# Mutational analysis of a minibinder against endoribonuclease YbeY

The target was YbeY from Gammaproteobacteria, a metal-dependent endoribonuclease involved in ribosomal RNA maturation. The site combined a hydrophobic patch (I61, F65, L75, F77 and V98) beside D96, a helix and loop bearing Q83, E84, L87 and L89, and a region around H125, H129, D134 and H135.

Target sequence: MTENNNSIVLDIQASDDLVFPSSSDLINNAIIIAYEKSEISHDYSIGVTLRLVDHDEGLSINSKFNNKSNATNVLAFIGDIEQEKELGLSPPFLGDIVVCLAVVEKEASALDISVSSHFIHMVVHGFLHLLGYDHFSDEEENKMKLLENKVLAVLDERGELN

Starting binder: MKIEFDDKKSDEKIDELLERLKKLVEELFKKYIEDNGDNDDYAFILEFHAFRFLQRFKNLSKKGDEDIEEILEALEERLIKSFDNFPKNVRH

Computed backbone of the complex, before any changes:
Amino acid sequence: MTENNNSIVLDIQASDDLVFPSSSDLINNAIIIAYEKSEISHDYSIGVTLRLVDHDEGLSINSKFNNKSNATNVLAFIGDIEQEKELGLSPPFLGDIVVCLAVVEKEASALDISVSSHFIHMVVHGFLHLLGYDHFSDEEENKMKLLENKVLAVLDERGELN
Amino acid sequence: MKIEFDDKKSDEKIDELLERLKKLVEELFKKYIEDNGDNDDYAFILEFHAFRFLQRFKNLSKKGDEDIEEILEALEERLIKSFDNFPKNVRH
């Protein structure tokens, strides 16, 4: 649920066979909280796409974009919000988050945490990349992780991470 | 009282504009091949992004209150400006 002046328009996609491990309400809440906790603010709505992919599609994407031989948990495809605004696109598009369900499931099992909690963490991680956060240095990495943990803590306090 | 909709004319216009966007993608792909040689990885990358732009046009055109041709022109320019950066604009 977004506010009038700071809404995020989330387009959620999956292949026909895949089921999201978290409700759309939880996904929206996680992204809204991440946006509110971030240092980045816009006084207009922004668009985001979240796509859930299977292992084969995740492998294809990661091999073609990153020259890797394996699928990865989450990728963020970064847009250009300023260019989108200049061109009059409404809402201007921040970018795409692509999550590979099979990898998230394996990692959640290895970490002994719920698939839903791990999925939400990956969505938040991808969204922070779309906002411009990165982890090229230790300082950047710590800042990004701290923000991720703050978002997860809020959701946990609300009883939403089970 | 009966109110009739010109749904057929609207659908035909959207289809026409979708074909225009598809042709632009094809032209950009041909240009890339001419400049850089045939590359199966880049063909996948372009098709991935082209699908996303086509979906965006369809979603934005459904709002009903906006000039769909202006929306397409904006998406075309966005695509042209981002074309060279498609392989680089990914984060893990």
């Amino acid at each position: 649920m977004t506010e009038n002046n700071n809404s995020i328009v989330l387009d959620i996609q999956a292949s026909d066979d895949l089921v999201f491990p978290s409700s759309s309400d939880l996904i929206n809440n996680a992204i809204i909280i991440a946006y509110e906790k971030s240092e980045i603010s816009h006084d207009y709505s922004i668009g985001v796409t979240l796509r859930l992919v299977d292992h084969d599609e995740g492998l294809s994407i990661n091999s073609k974009f990153n020259n890797k031989s394996n699928a990865t948990n989450v990728l963020a495809f970064i847009g250009d919000i300023e260019q989108e605004k200049e061109l009059g696109l409404s809402p201007p598009f921040l970018g795409d988050i692509v999550v590979c369900l099979a990898v998230v499931e394996k990692e959640a099992s290895a970490l002994d945490i719920s698939v839903s909690s791990h999925f939400i963490h990956m969505v938040v991680h991808g969204f922070l990349h779309l906002l411009g956060y990165d982890h090229f240095s230790d300082e950047e990495e710590n800042k990004m992780k701290l923000l991720e943990n703050k978002v997860l803590a809020v959701l946990d306090e609300r009883g939403e991470l089970n | 009282m009966k109110i009739e909709f010109d749904d057929k004319k609207s659908d035909e216009k959207i289809d026409e504009l979708l074909e225009r966007l598809k042709k632009l993608v094809e032209e950009l792909f041909k240009k890339y091949i001419e400049d850089n040689g045939d590359n199966d990885d880049y063909a996948f990358i372009l098709e991935f992004h082209a699908f996303r732009f086509l979906q965006r046009f369809k979603n934005l055109s459904k709002k009903g209150d906006e000039d769909i041709e202006e929306i397409l022109e904006a998406l075309e320019e966005r695509l042209i400006k981002s074309f060279d950066n498609f392989p680089k604009n990914v984060r893990h």

Structures and binding outcomes alike were computed, and nothing was measured.

In the starting model, helix 2 of the 92-residue binder lay across the hydrophobic patch, and helix 3 met target residues from Q83 to L89. The binder's C-terminal tail paired with the backbone of target A76 and I78 and reached the histidines. Each mutant was built on the best design so far, called the current lead, and compared with it.

## 1. E to T at position 66

Binder E66, in a loop, only grazed target S90. The mutant was predicted to bind about as well as the starting design. T66 made no lasting contact, suggesting that little depended on this side chain, and the mutation was not kept.

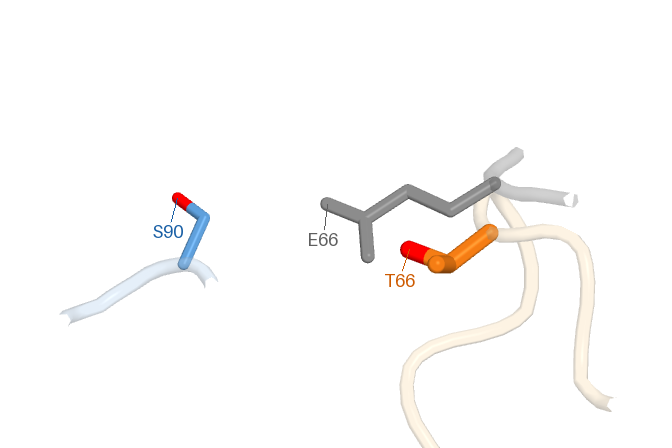
E to T at position 66 near target S90, with the old side chain gray, the new one orange and target residues blue. In every panel, a dashed line is a polar contact in that particular model; some don't hold up in repeat predictions, and the text doesn't count them.

## 2. K to T at position 81

Binder K81, in helix 3, rested against target Q83. With threonine there, predicted binding strengthened, and the mutant became the current lead.

T81 kept the packing and added a hydrogen bond to Q83, probably because its short side chain held a hydroxyl close to the glutamine amide. Elsewhere, binder F48 and H49 left target F65 and met V53 and F77, respectively, so the gain may not have been purely local.

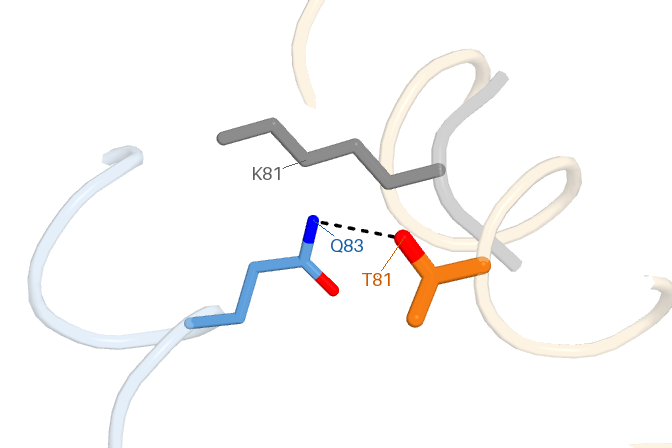
K to T at position 81, with target Q83.

## 3. R to L at position 56, E to W at position 77 and R to L at position 91

Binder R56, in helix 2, formed a salt bridge with target E84 and packed against F93, while E77, in helix 3, lay against L87. In the tail, R91 paired with the backbone of target A76, contacted H129 and F136, and formed a salt bridge with D134.

Together, the mutations made the modelled binder far less adhesive, and they were rejected. No reliable bound arrangement emerged. Losing the arginines that complemented acidic target residues was a plausible cause, but could not be separated from adding the bulky tryptophan.

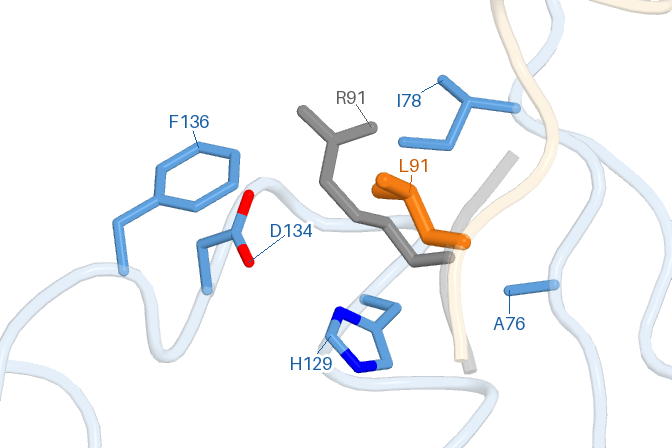
R to L at position 91, with target A76, I78, H129, D134 and F136.

## 4. I to S at position 45, L to A at position 60 and L to V at position 75

In helix 2, binder I45 packed against target F65, and L60 brushed L89 and S90. Binder L75, in helix 3, touched target L89.

Relative to the current lead, this mutant was expected to bind far worse and was discarded. It could not be placed on the target with confidence. Each mutation removed hydrophobic bulk, which may have undermined the interface or the packing between the binder's helices. Their individual effects remained unknown.

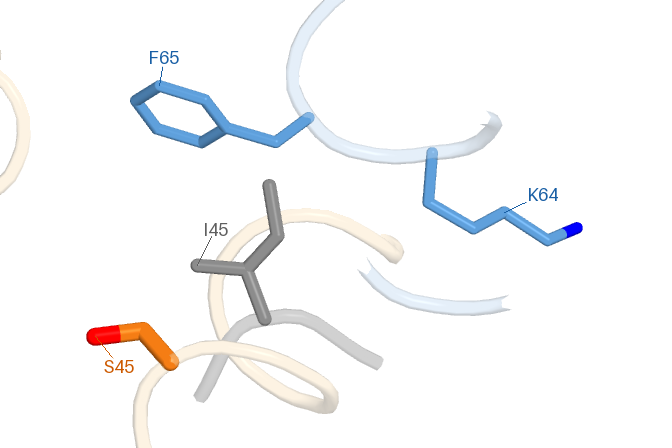
I to S at position 45, with the mutant laid onto the earlier design's pose beside target K64 and F65.

## 5. F to E at position 44, H to N at position 49 and H to F at position 92

In helix 2, binder F44 lightly touched target S60, and H49 packed against F77. The terminal H92 lay against target F65 and L75, while its backbone hydrogen-bonded to H125, H129 and H135.

Predicted affinity improved, and all three mutations entered the current lead. E44 skimmed target S60 and I61, N49 stayed against F77, and F92 retained the histidine's contacts. Phenylalanine may have suited the nonpolar F65 and L75 better, but the contacts changed too little to explain the gain, and no mutation could be credited alone.

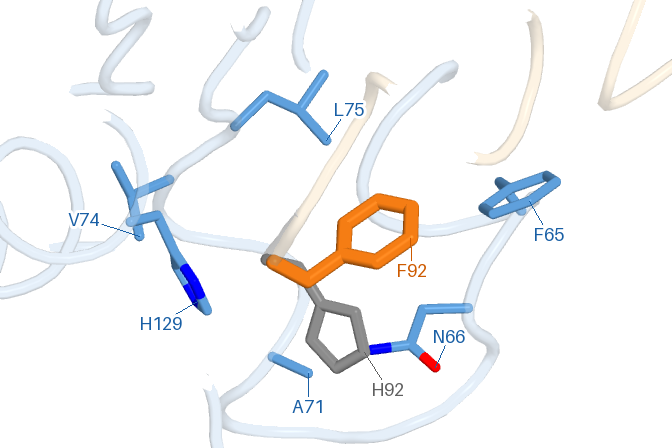
H to F at position 92, with target F65, N66, L75 and H129.

## 6. F to L at position 48

Binder F48, in helix 2, packed against target F77 and V98. The leucine mutant was predicted to bind much as the current lead did and was not adopted.

L48 preserved both contacts, and binder F92 additionally reached target I61 and N66. The patch apparently accepted a sizeable hydrophobic side chain here without requiring a ring.

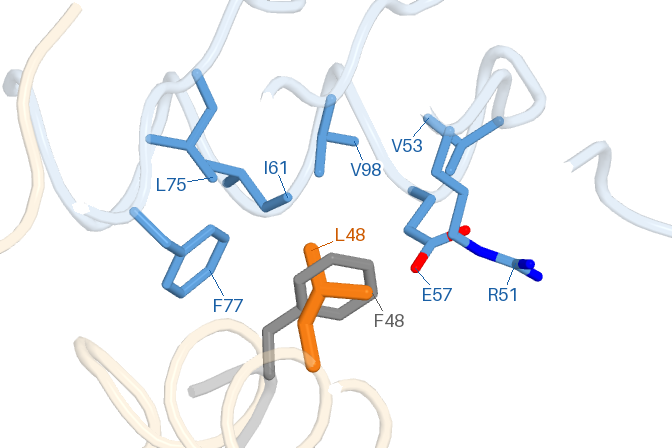
F to L at position 48, with target residues including I61, F77 and V98.

## 7. E to Q at position 66

Binder E66 had no consistent partner on the target. With glutamine in its place, computed binding was essentially unchanged, and E66 was retained.

Q66 hydrogen-bonded to the backbone of target G88 and S90. Such bonds at an exposed edge may merely have replaced bonds to water.

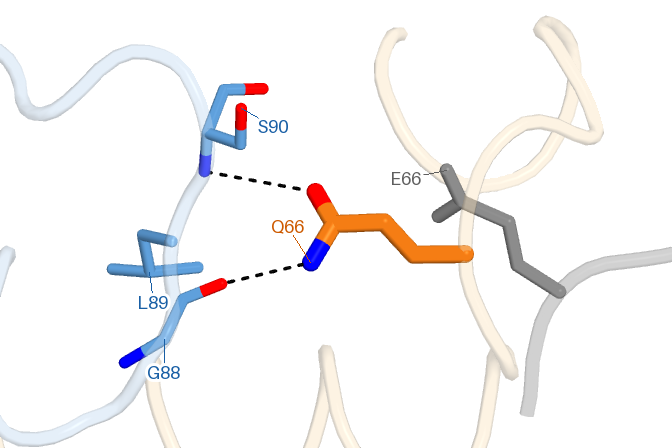
E to Q at position 66, with target G88, L89 and S90.

## 8. D to E at position 41

Binder D41, in the loop before helix 2, made only glancing contact with target K64. The mutation left the modelled binder about as adhesive as before and was not carried forward.

E41 was equally marginal, so the longer acid apparently gained no useful hold on the lysine. Binder F48, V90 and F92 picked up contacts with target R51, F65 and N66, respectively, while R91 lost its packing against D134.

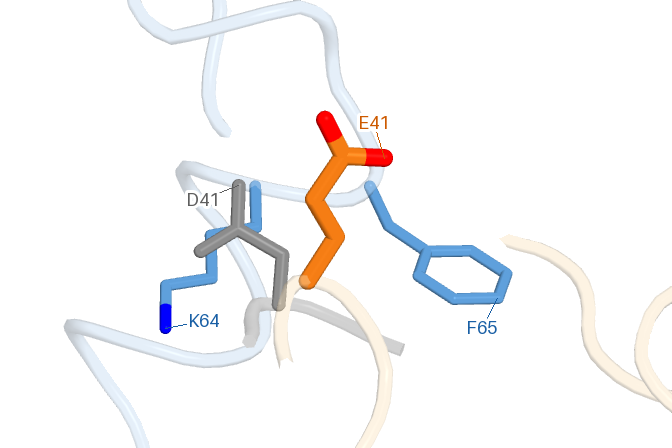
D to E at position 41, with target K64 and F65.

## 9. A to E at position 74

Binder A74, in helix 3, sat against target L87 and L89. Compared with the current lead, the mutant was predicted to bind far worse and was rejected.

E74 hardly reached either leucine. Binder L75 also lost target L89, and R78 lost its packing against D80 and its hydrogen bond to Q83. A larger, charged residue probably fitted poorly against the leucines and displaced this part of the helix.

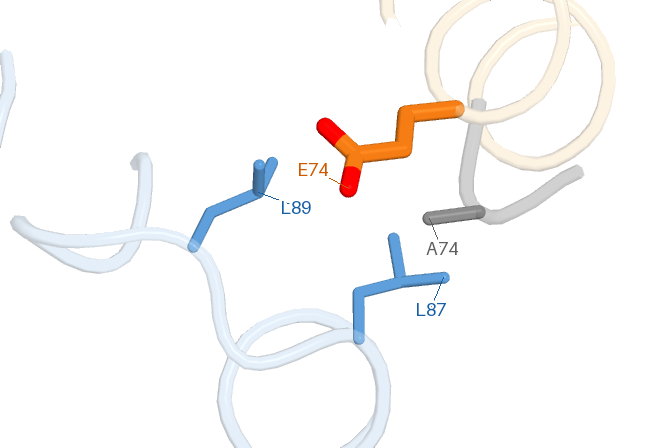
A to E at position 74, with target L87 and L89.

## 10. E to D at position 77

Binder E77, about a turn further along helix 3, also contacted target L87. Predicted affinity was little altered by aspartate, and the current lead stood.

D77 still packed against L87, although binder R91 lost its packing against target D134. The exact length of the acid at position 77 seemed unimportant.

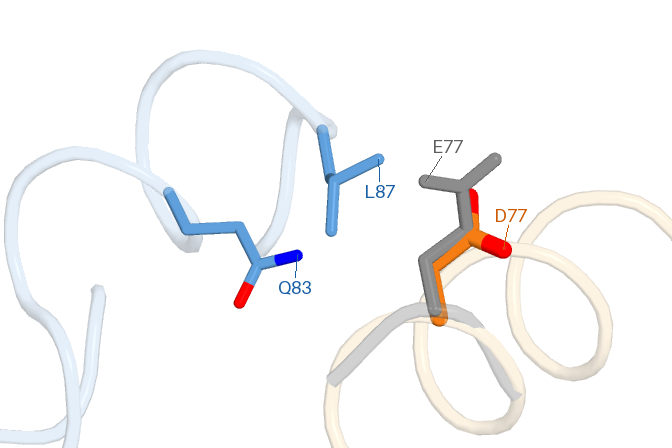
E to D at position 77, with target Q83 and L87.

## 11. R to Y at position 56

Binder R56 paired with target E84 and lay against F93. The tyrosine mutant was expected to bind far less avidly than the current lead and was discarded.

Y56 packed against target Q13 instead. Binder F51, A74 and L75 lost target R51, L87 and L89, respectively, and new contacts from E44 to K64 and from R78 to F93 did not compensate. The salt bridge probably helped to position the binder, which would also fit the result of mutant 3, where leucine replaced R56 alongside other mutations.

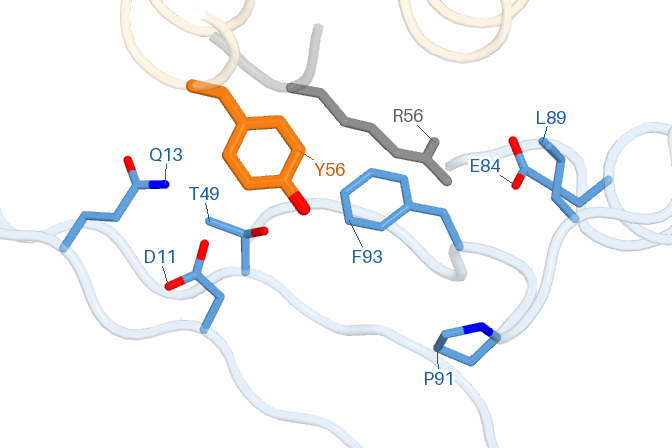
R to Y at position 56, with target residues including Q13, E84 and F93.

## 12. R to L at position 52

Binder R52, in helix 2, packed against target F77 and D96 and formed a salt bridge with the latter. With leucine there, predicted binding strengthened, and the mutant became the current lead.

L52 kept the packing against both residues without the salt bridge, while binder L75 lost contact with target L89. Beside F77, a compact nonpolar side chain may have been worth more than an ion pair whose formation required stripping water from arginine.

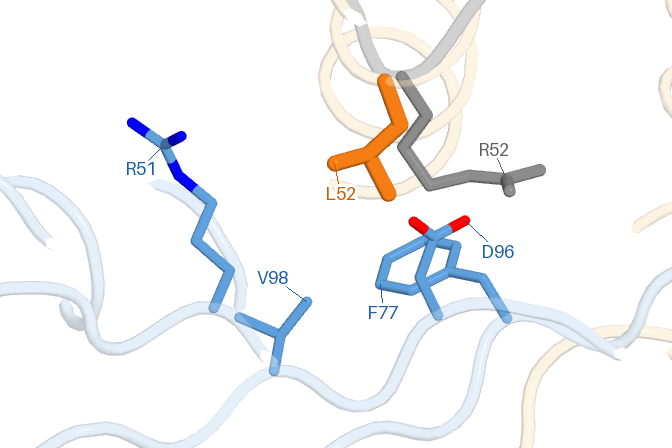
R to L at position 52, with target R51, F77, D96 and V98.

## 13. D to E at position 41

In the lead carrying L52, binder D41 brushed target K64 and F65. Glutamate made the modelled binder neither appreciably more nor less adhesive and was not kept.

E41 only grazed K64, and binder I45 and F48 lost target I61 and E57, respectively. As in mutant 8, the position appeared peripheral.

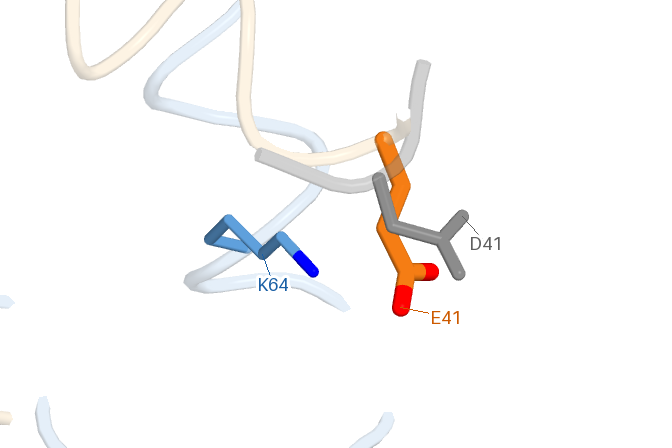
D to E at position 41, with target K64.

## 14. F to K at position 53

Binder F53, in helix 2, made no sustained contact with the target. Relative to the current lead, the lysine mutant was predicted to bind worse and was rejected.

K53 formed a salt bridge with target D96. Binder D6 and F48 gained contacts with target R51, and the L52 backbone bonded to Q13. However, binder R56 lost its salt bridge with target E84, A74 lost L87, and R78 lost D80. The new ion pair may have drawn the binder out of position, or F53 may have supported the binder's own fold.

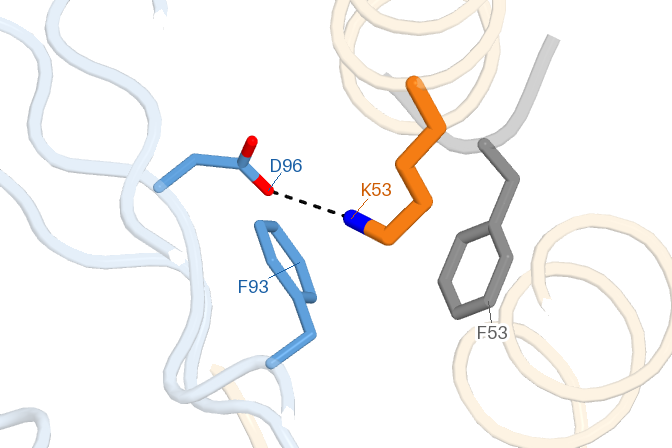
F to K at position 53, with target F93 and D96.

## 15. E to M at position 44

Binder E44 scarcely touched target S60. Predicted affinity remained about the same with methionine, so E44 stayed.

M44 packed against target S60 and K64, and binder F92 gained contact with target L75. Added packing on this polar rim apparently contributed little.

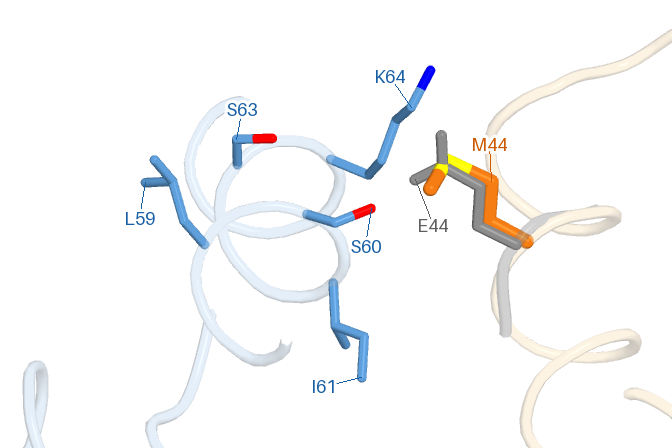
E to M at position 44, with target residues including S60, I61 and K64.

## 16. D to R at position 41, F to G at position 48 and V to A at position 90

Binder D41 lay at the fringe of target K64 and F65. F48 packed against target E57, I61, F77 and V98, and V90, in the tail, also met F77.

The mutant was predicted to bind far less avidly than the current lead and was discarded. No dependable complex was obtained. Glycine and alanine would have stripped packing from around F77, glycine could have destabilized helix 2, and arginine might have repelled K64. These explanations could not be distinguished.

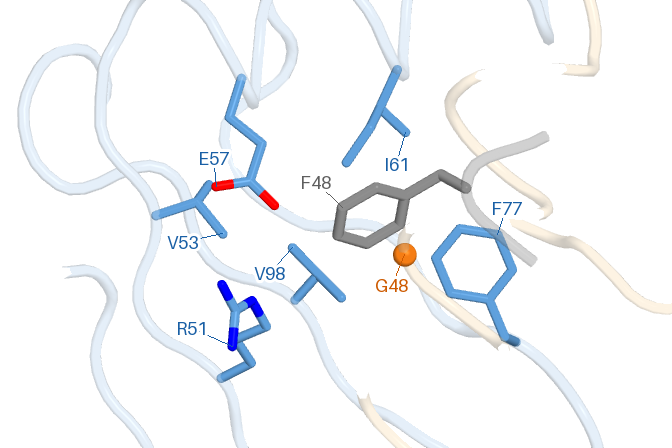
F to G at position 48, with target residues including E57, I61, F77 and V98.

## 17. V to A at position 25

Binder V25, in helix 1, had no stable target contact. With alanine there, computed binding stayed much the same, and the mutation was not adopted.

A25 likewise lay clear of the target, although binder F92 gained contact with target L75. The fold apparently tolerated the smaller side chain.

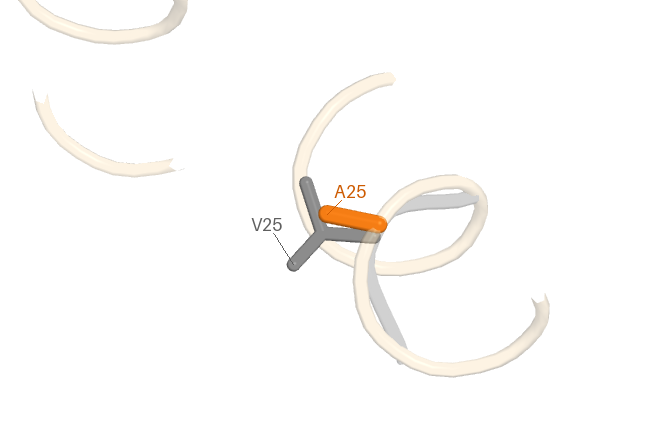
V to A at position 25, with no target residue close enough to be drawn.

## 18. E to Q at position 66

In the lead carrying L52, binder E66 still lacked a regular target partner. The glutamine mutant was expected to bind about as well as the current lead and was not retained.

Q66 again hydrogen-bonded to the backbone of target G88 and S90, and binder F92 met target L75. Together with mutants 1 and 7, this suggested that polar residues at this edge were largely interchangeable.

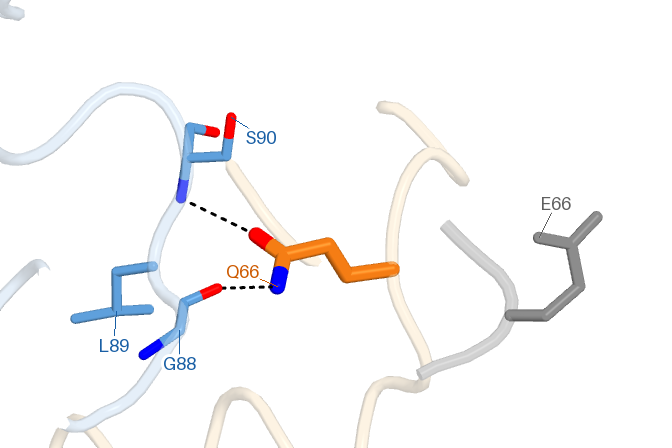
E to Q at position 66, with the old binder laid onto the new pose beside target G88, L89 and S90.

## Final design

The best design overall was mutant 12, which differed from the start by E44, N49, L52, T81 and F92. It was predicted to bind far better than the starting design, and its interface was modelled with confidence.

Final binder: MKIEFDDKKSDEKIDELLERLKKLVEELFKKYIEDNGDNDDYAEILEFNAFLFLQRFKNLSKKGDEDIEEILEALEERLITSFDNFPKNVRF

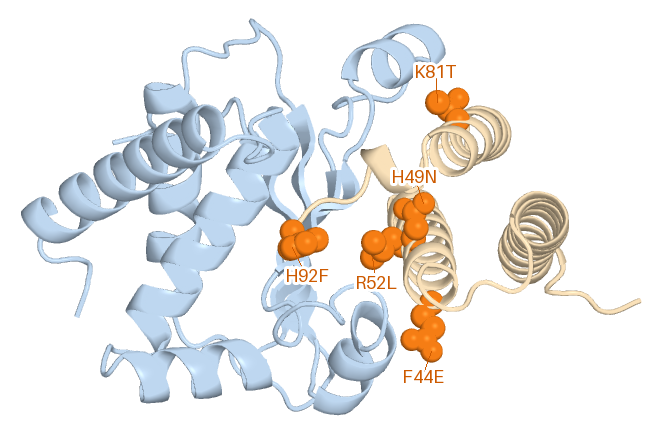
The final complex, with the target pale blue, the binder pale orange and side chains that differ from the start shown as orange spheres.

## What the predictions favored

The predictions favored nonpolar coverage of target I61, F65, F77 and V98, supplied by binder I45, F48, L52, V90 and F92. Position 48 accepted phenylalanine or leucine, and position 52 favored leucine over arginine. Support for I45, V90 and F92 was less direct, because they were changed only in combination.

Near target Q83 to L89, the preferred binder residues were arginine at 56 to pair with E84, a small nonpolar alanine at 74 against L87 and L89, and threonine at 81 to hydrogen-bond with Q83. Binder R78, never mutated, also engaged Q83 and E84. The tail retained its backbone bonds to target A76, I78, H129 and H135, with binder R91 paired to D134.

The changes to avoid were glutamate at binder position 74, loss of R56, lysine in place of F53, and shrinking several hydrophobic interface residues at once. Single mutations at binder positions 25, 41, 44, 66 and 77 made little predicted difference, even when they added hydrogen bonds or packing.